Side-chain substitutions in a minibinder against TATA-box-binding protein

The target was TATA-box-binding protein: MRIREPKTTALIFASGKMVVTGAKSEDDVKLASRKYTRVLQKLGFNTKFTEFKTQNIVASCDIKFPVRLEGLANRHHMFSSYESELFPGLIYCMMKPKVVLLIFVSGKLVLTGAKVREELYQAFELIYPVLSDFRKT

The starting binder was: MKFYDIVIVDNGKKKKGKKITEIMYLYVPIDDNEENYVYQEYTVIDEDGADTIKPKIGFYKKNR

Co-folded model of the target and the binder:
């Protein structure tokens, strides 16, 4: 099931649980979830919005400079996996906060594995100086 | 920073003891022309008391 405002997708289970993806803010998640619940109620399901649990938050951003991934991987070998033939980005497994960062040559980042937005912001603040050290000139 | 949330909403009143596994995908573009994506594959398990999501990460390039 999909709605356009906010743009999201829902999987709805016979148990009454829903999985909602694609929301860009906590307010959007709540709004979309209420809309899905109202649709189900109109279809005759005995449902209501009672519980909200974030399972994962994904973020993307652009630091706007290119990065030497091979150098980064060598210096941070314990946290890095870089096999460009398998995956074009560097996989950085940060341990505190426990977040996975996907780092691309272009300076595009994807951060995942957080349950709260603060972990994503903290991970970004920690990785940014490292990325700057490996800026491709 | 653009966010993409994955959230479970429990309606609290309707419960069936039925084990169901579903797969969901989240695609995140990694270039300005939106030809290259990271995707995350979520295995969603609906068991009594279980609401587990186990992501896998992959790369997807649109064919032209």
């Amino acid at each position: 099931m999909r709605i356009r405002e906010p743009k999201t997708t829902a999987l709805i289970f016979a148990s009454g649980k829903m999985v909602v993806t694609g929301a860009k803010s906590e307010d959007d998640v709540k709004l979309a979830s209420r809309k899905y619940t109202r649709v189900l109620q109109k279809l005759g399901f005995n449902t209501k919005f009672t519980e909200f649990k974030t399972q994962n938050i994904v973020a993307s951003c652009d630091i706007k400079f290119p990065v030497r991934l091979e150098g980064l991987a060598n210096r941070h070998h314990m946290f890095s996996s870089y096999e460009s033939e398998l995956f074009p980005g560097l996989i950085y497994c940060m341990m505190k906060p426990k977040v996975v960062l996907l780092i691309f040559v272009s300076g595009k980042l994807v951060l995942t594995g957080a349950k709260v937005r603060e972990e994503l912001y903290q991970a970004f603040e920690l990785i940014y100086p490292v990325l700057s050290d490996f800026r491709k000139t | 920073m653009k966010f993409y949330d994955i959230v479970i909403v429990d309606n609290g009143k309707k419960k069936k003891g039925k084990k169901i596994t579903e797969i969901m995908y989240l695609y995140v573009p990694i270039d300005d022309n939106e030809e290259n994506y990271v995707y995350q594959e979520y295995t969603v398990i609906d068991e009594d008391g279980a609401d587990t999501i186990k992501p896998k990460i992959g790369f997807y390039k649109k064919n032209r």

All structures and binding changes described here are computed predictions rather than experimental observations.

Step 1 made I6Q/Y42Q in the starting binder. I6, in the first strand, lay against target N56, and Y42, in the third, hydrogen-bonded to that same residue. The pair was predicted to weaken binding. No reliable bound structure emerged, so the cause remained unclear.

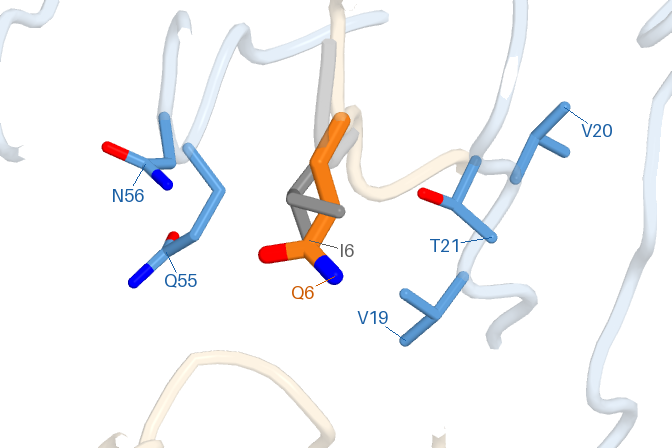
I6Q near target T21, Q55 and N56, with the old side chain gray, the new one orange and target residues blue. These views use one predicted model apiece and draw its polar contacts as dashes; only those that persist from model to model count as bonds in the text.

Step 2 tried Y4F/I6T/I20K/M24K. Y4, I6 and I20 touched target V58, N56 and F13, respectively, while M24 covered target L11, V19 and T21. These substitutions were expected to hurt. Again the binder could not be placed with confidence, and no single change could be blamed.

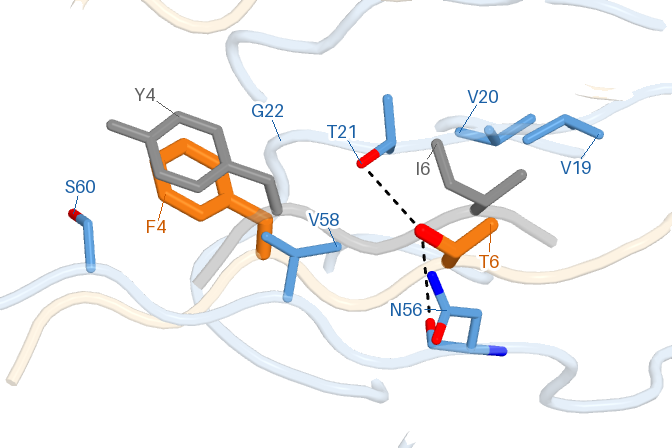
I6T and Y4F with target T21, N56 and V58.

Step 3 was K2G/D51N. K2 paired through its backbone with target S60, and D51, in the fourth strand, formed a salt bridge with target K53. Predicted binding hardly changed, so the starting design remained the current lead. G2 kept the backbone bond, which needs no side chain, and N51 met target K17. The salt bridge appeared dispensable.

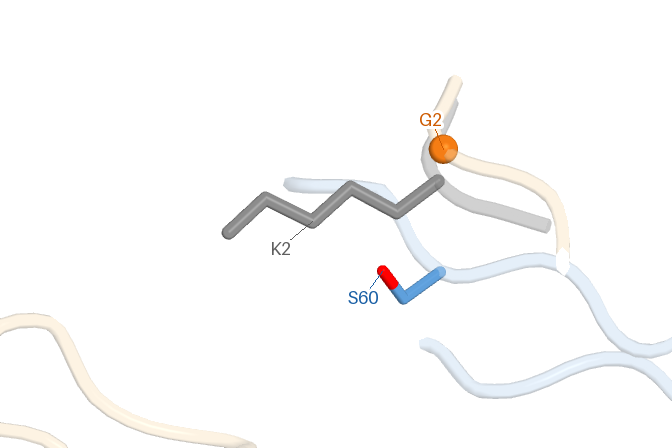
K2G beside target S60.

Step 4 introduced D5Y/D51I. D5, in the first strand, touched target V29 and I57 and formed a salt bridge with target R117, as D51 did with target K53. The pair was predicted to strengthen binding greatly and became the current lead. Y5 spread over target A23 through E26, T54 and I57 while hydrogen-bonding to R117. I51 settled against target F13 and K17. Both plausibly buried more surface than the short, charged aspartates, though their contributions were not separated.

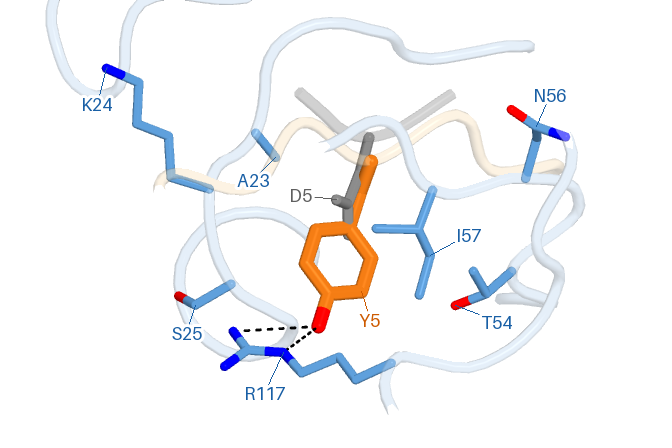
D5Y among target A23, K24, S25, I57 and R117.

Step 5 applied Y5W/I57Y to this new lead. Y5 had its hydrogen bond to target R117, and binder I57, in the fourth strand, rested on target F87 and L102. Weaker binding was predicted. W5 made broad contact but lacked that bond, while Y57 left target F87 for I91 and V100, keeping L102. Extra bulk apparently did not replace the lost interactions.

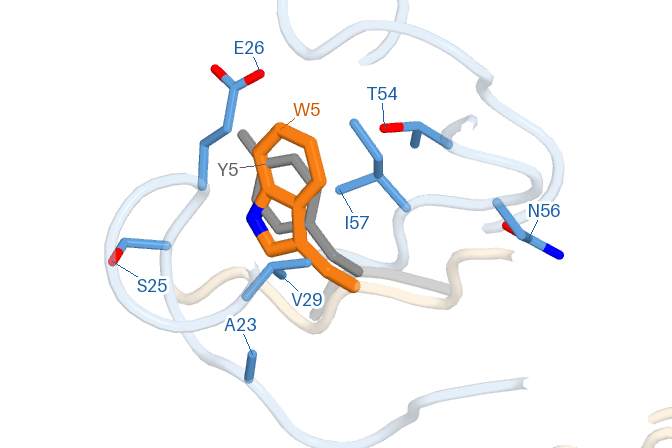
Y5W among target A23, E26, V29 and I57.

Step 6 tested I6T/D46E. I6 touched target T21 and N56; D46, in the third strand, touched target F13 and hydrogen-bonded to target S15. The change was expected to help, and both substitutions entered the current lead. T6 added a hydrogen bond to target T21, while E46 kept the same partners. Threonine retains the branched shape that suits a strand and adds a hydroxyl, a plausible source of the gain, although binder D10 also acquired a salt bridge with target K17.

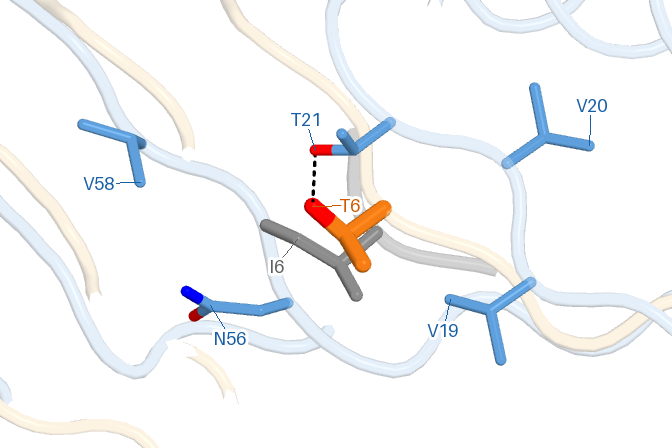
I6T beside target V19, T21 and N56.

Step 7 made Y25L/V38L. Y25, in the second strand, only grazed target T21, whereas V38, in the third, sat on target L102, F104 and V110. A large loss in binding was predicted. L25 stayed peripheral, but L38 traded target F104 for F87, and binder Q40 no longer lay snugly against target T112. Leucine may have been the wrong shape for this hydrophobic patch, or losing Y25 may have disturbed the binder's own sheet.

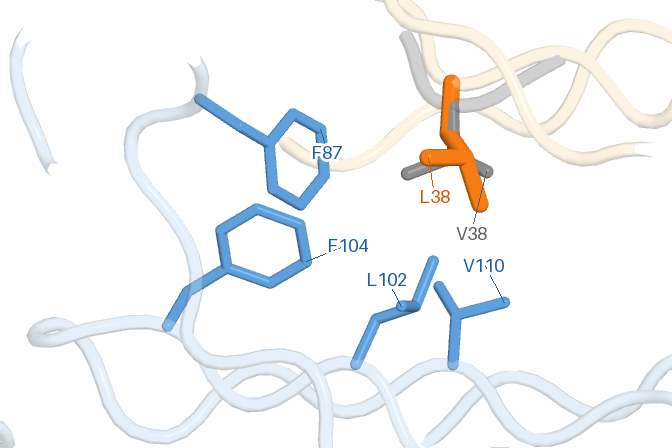
V38L with target F87, L102, F104 and V110.

In step 8, Y5K/T6F replaced the residues that hydrogen-bonded to target R117 and T21. This was expected to hurt badly. K5 formed a salt bridge with target E26 but brought positive charge close to R117, and F6 covered T21 without a hydroxyl to offer it. The backbone pairing survived, which suggested that the side chains were responsible.

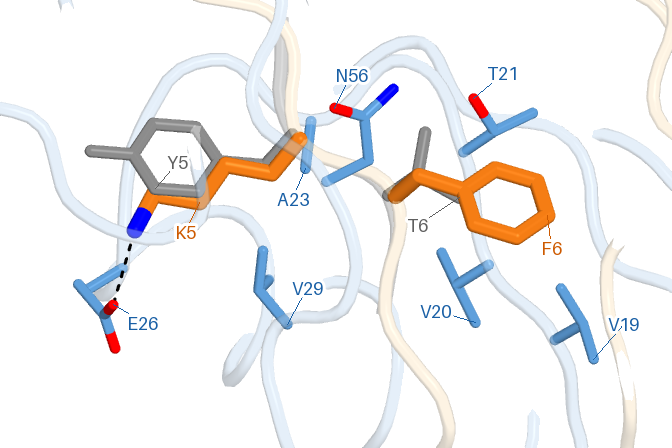
Y5K and T6F near target T21, E26, V29 and N56.

Step 9 tried F3M/F59Y. F3 nestled among target I57, A59, R117, L120 and Y121, and F59 lay on target F87 and P88. The predicted effect was about neutral, and neither substitution was kept. Both new residues retained those partners, suggesting that these sites accepted other large, mostly nonpolar side chains.

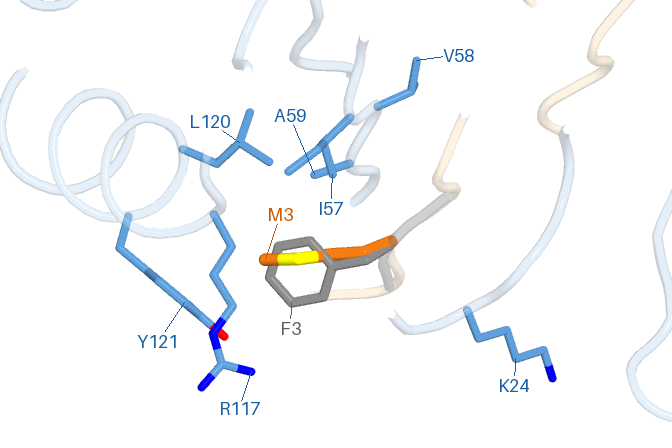
F3M among target I57, A59, R117, L120 and Y121.

Step 10 was I20V/Q40R. I20, in the second strand, touched target F13; Q40, in the third, hydrogen-bonded to target N56 and T112 and leaned on V58. The pair was predicted to weaken binding. V20 still reached F13, but R40 kept only T112. Glutamine's compact amide probably bridged the two polar residues better than the longer arginine could.

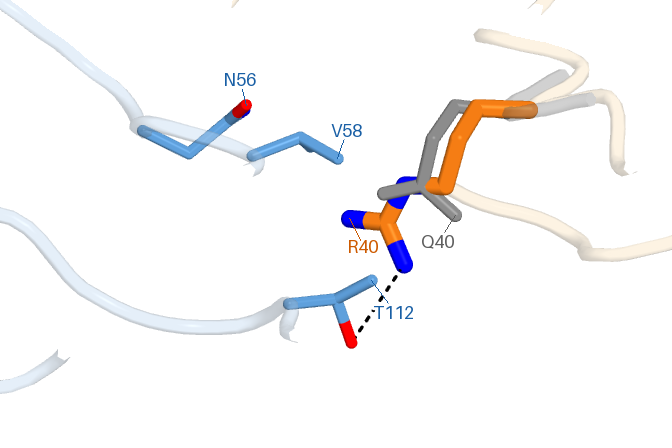
Q40R with target N56, V58 and T112.

Step 11 combined K2E/Y5F/K13E/I51E. K2 paired with target S60, Y5 bonded to target R117, and K13, in a loop, bonded to target K17 and N46. I51 covered target F13, K17 and V19. The set was expected to hurt. E2 and E51 gained salt bridges with target K24 and K17, but F5 lacked the hydroxyl for R117, E13 lost its bonds, and position 51 gave up its nonpolar contacts. The charge pairs apparently could not compensate.

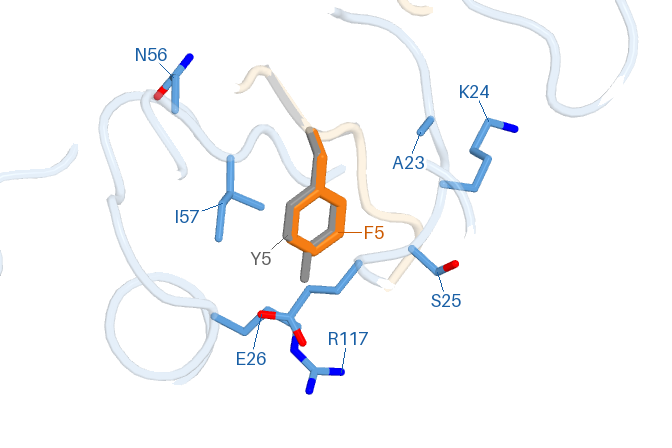
Y5F among target K24, E26, I57 and R117.

Step 12 introduced V28Y/Y42H. V28, in the second strand, brushed target V58, S60 and V110, and Y42 hydrogen-bonded to target N56. Binding was predicted to weaken sharply. Y28 took over the contact with V58 from binder L26, H42 scarcely reached N56, and binder T6 lost its bond to target T21. Crowding at one position and shorter reach at the other were plausible causes.

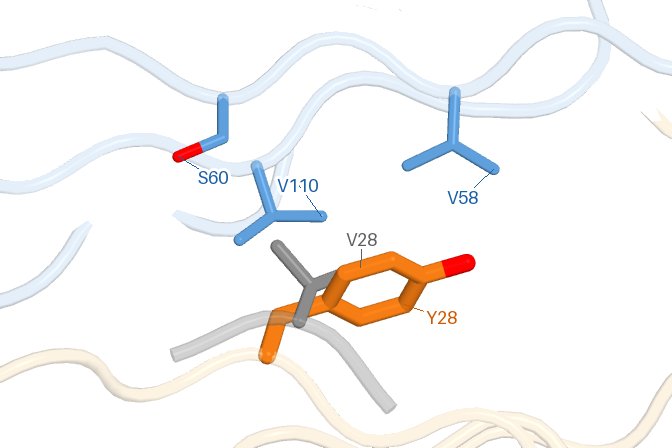
V28Y beside target V58, S60 and V110.

Step 13 made Y5Q/E46Q. The Y5 ring lay along target A23 through E26, and E46 contacted target F13 and S15. The prediction was for weaker binding. Q46 preserved its contacts, while Q5 hydrogen-bonded to target E26 and R117 but lost most of the ring's packing. Polar bonds alone therefore seemed insufficient at position 5.

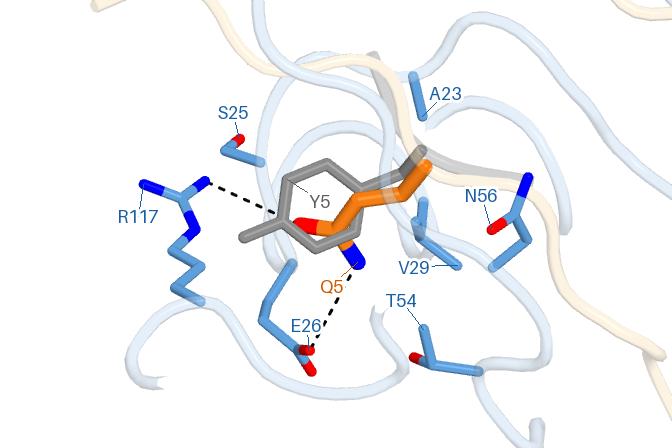
Y5Q near target A23, S25, E26 and R117.

Step 14 changed two loops with K13L/I30T. K13 hydrogen-bonded to target K17 and N46, and I30 rested on target F104. The pair was expected to hurt. L13 lay instead against target G16, F45 and T47, while binder D10 and N11 lost their polar links to K17. T30 still touched F104. A rearranged loop, or a less hydrophobic partner for F104, could explain the loss.

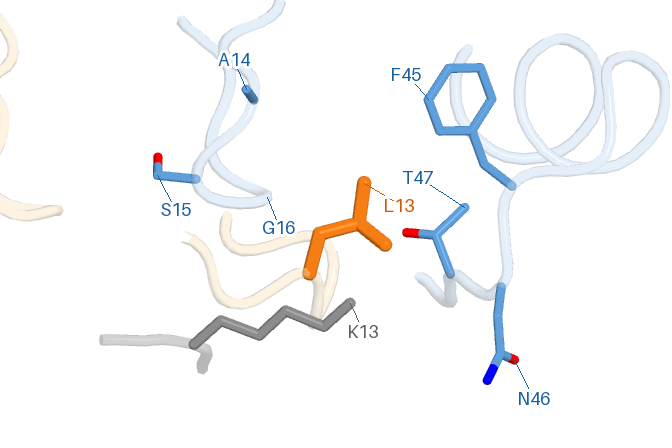
K13L near target G16, F45, N46 and T47, with the old binder overlaid on the new pose.

Step 15 tested M1Q/K2N/V38T/Q40Y. M1 touched target C61, Y121 and F124, and K2 paired with target S60. V38 sat on the target's L102 patch, and Q40 bridged target N56 and T112. Together the substitutions were predicted to weaken binding. N2 kept its backbone bond, but Q1 retained only C61, T38 only L102, and Y40 made contact without hydrogen bonds. Polar groups probably suited the two hydrophobic sites poorly.

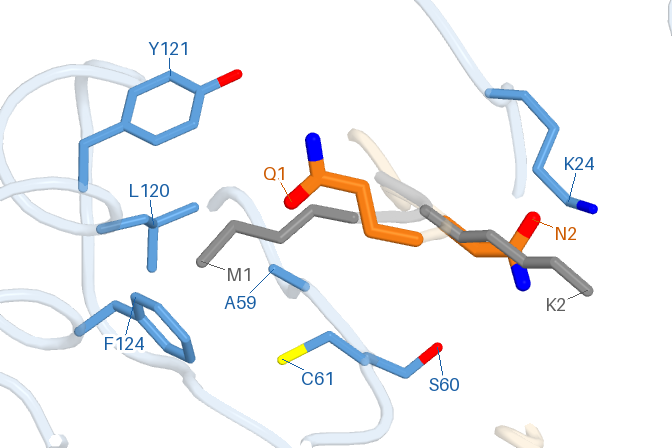
M1Q and K2N with target S60, C61, Y121 and F124.

Step 16 was T6V/N11K/M24V/I57L. T6 bonded to target T21, and the loop residue N11 to target S15, K17 and T50. M24 spanned target T9 through L11, V19 and T21, and binder I57 touched target F87 and L102. This was expected to hurt considerably. V6 lost the hydroxyl bond, K11 shifted to target G16 and T47, V24 reached only T21, and L57 had no lasting contact. Several losses probably added up.

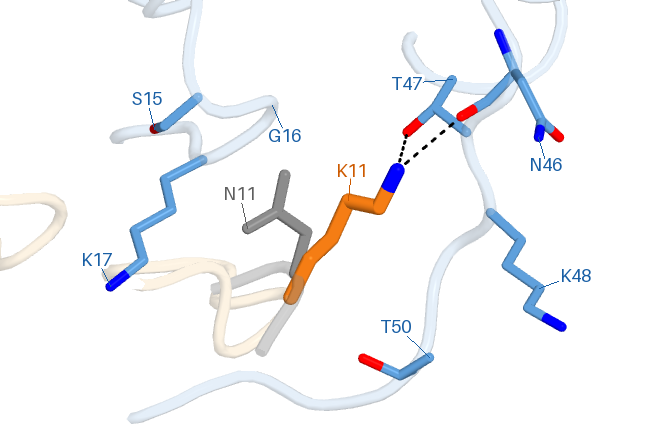
N11K among target S15, G16, K17, T47 and T50.

Step 17 tried F3V/E22K/V28Y/I53V. F3 filled the site around target L120 and Y121, E22 touched target L11, V28 skimmed target V58, and I53 met target V19 and Q55. Much weaker binding was predicted. V3 kept only target R117, V53 lost V19, and Y28 again displaced binder L26 from V58. K22 added contacts with target I12 and F13. The underfilled site at position 3 and crowding at 28 were the likeliest causes.

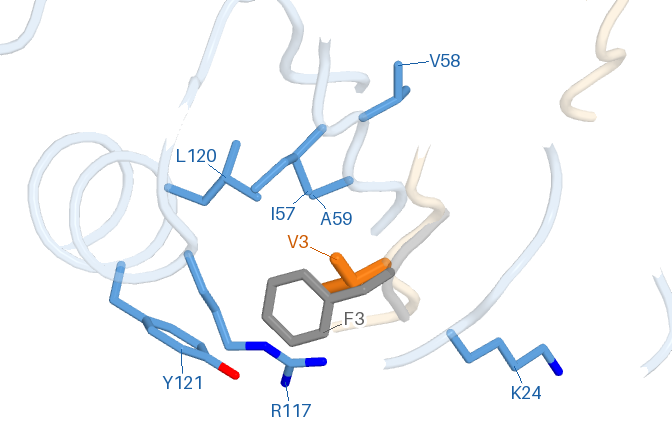
F3V among target I57, A59, R117, L120 and Y121.

Step 18 combined K13F/E22M/E46M/I51V. K13 bonded to target K17 and N46, E22 touched target L11, E46 bonded to target S15, and I51 covered target F13, K17 and V19. The set was predicted to weaken binding greatly. M22 gained contact with target F13, but binder F13 and M46 lost their predecessors' hydrogen bonds, and V51 reached only K17. Simply making this region more hydrophobic did not seem to pay.

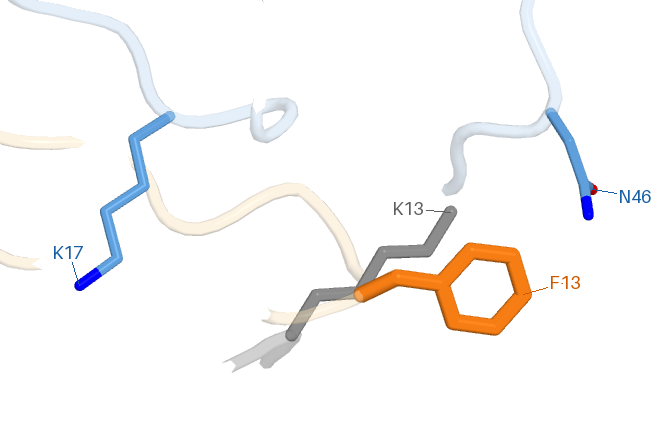
K13F beside target K17 and N46.

Step 19 made V7A/I20K/E22K/I45T. V7, in the first strand, touched target V29 and F52 through T54. I20 and E22 met target F13 and L11, respectively, and I45 had no consistent partner. The combination was expected to help and became the current lead. A7 kept its backbone bond to target V20 but rested only on F52, and T45 stayed clear of the target. Both lysines lay against target F13, and K22 also hydrogen-bonded to the backbone of target I12. Lysine's long chain and charged tip can suit an aromatic ring, which may explain the gain; the contacts gave no reason to credit A7 or T45.

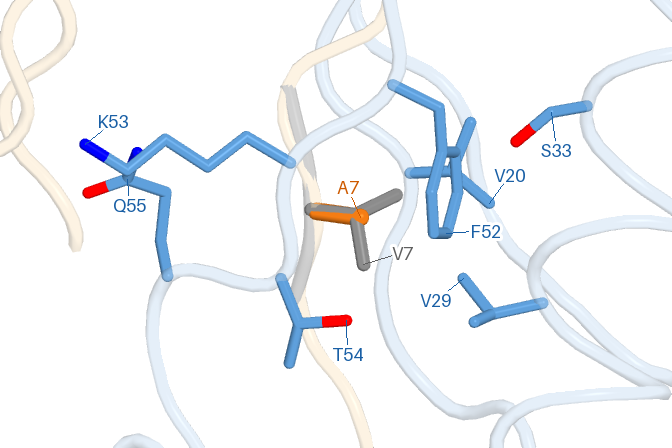
V7A among target V20, V29, F52 and T54.

The best design overall came from step 19: MKFYYTAIVDNGKKKKGKKKTKIMYLYVPIDDNEENYVYQEYTVTEEDGAITIKPKIGFYKKNR

It carried D5Y/I6T/V7A/I20K/E22K/I45T/D46E/D51I and was predicted to bind far more strongly than the starting design.

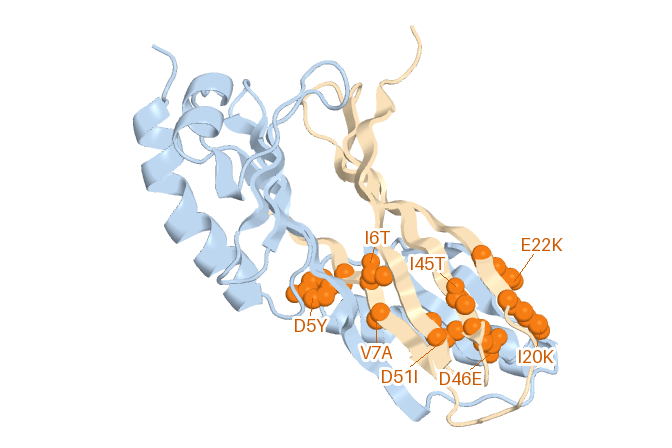
The final complex, with the target pale blue, the binder pale orange and side chains that differ from the start as orange spheres.

Taken together, the predictions favored a binder whose first strand paired with the target's backbone on both sides, along M18 to A23 and T50 to S60. On that strand they favored a large hydrophobic residue at position 3, tyrosine at 5 to combine ring packing with a bond to target R117, and threonine at 6 for target T21. Alanine sufficed at 7. Around target F13, the preferred combination was lysines at 20 and 22, isoleucine at 51 and a hydrogen-bonding residue at 46.

The predictions also favored keeping binder M1, M24, V38 and I57 on their hydrophobic patches, Q40 and Y42 as partners for target N56, and N11 and K13 in the polar loop. They argued against shrinking positions 3 and 24, adding bulk at 28 or 38, placing positive charge beside target R117, and trading nonpolar contact for salt bridges. Because every step changed several residues at once, each of these preferences remained an inference.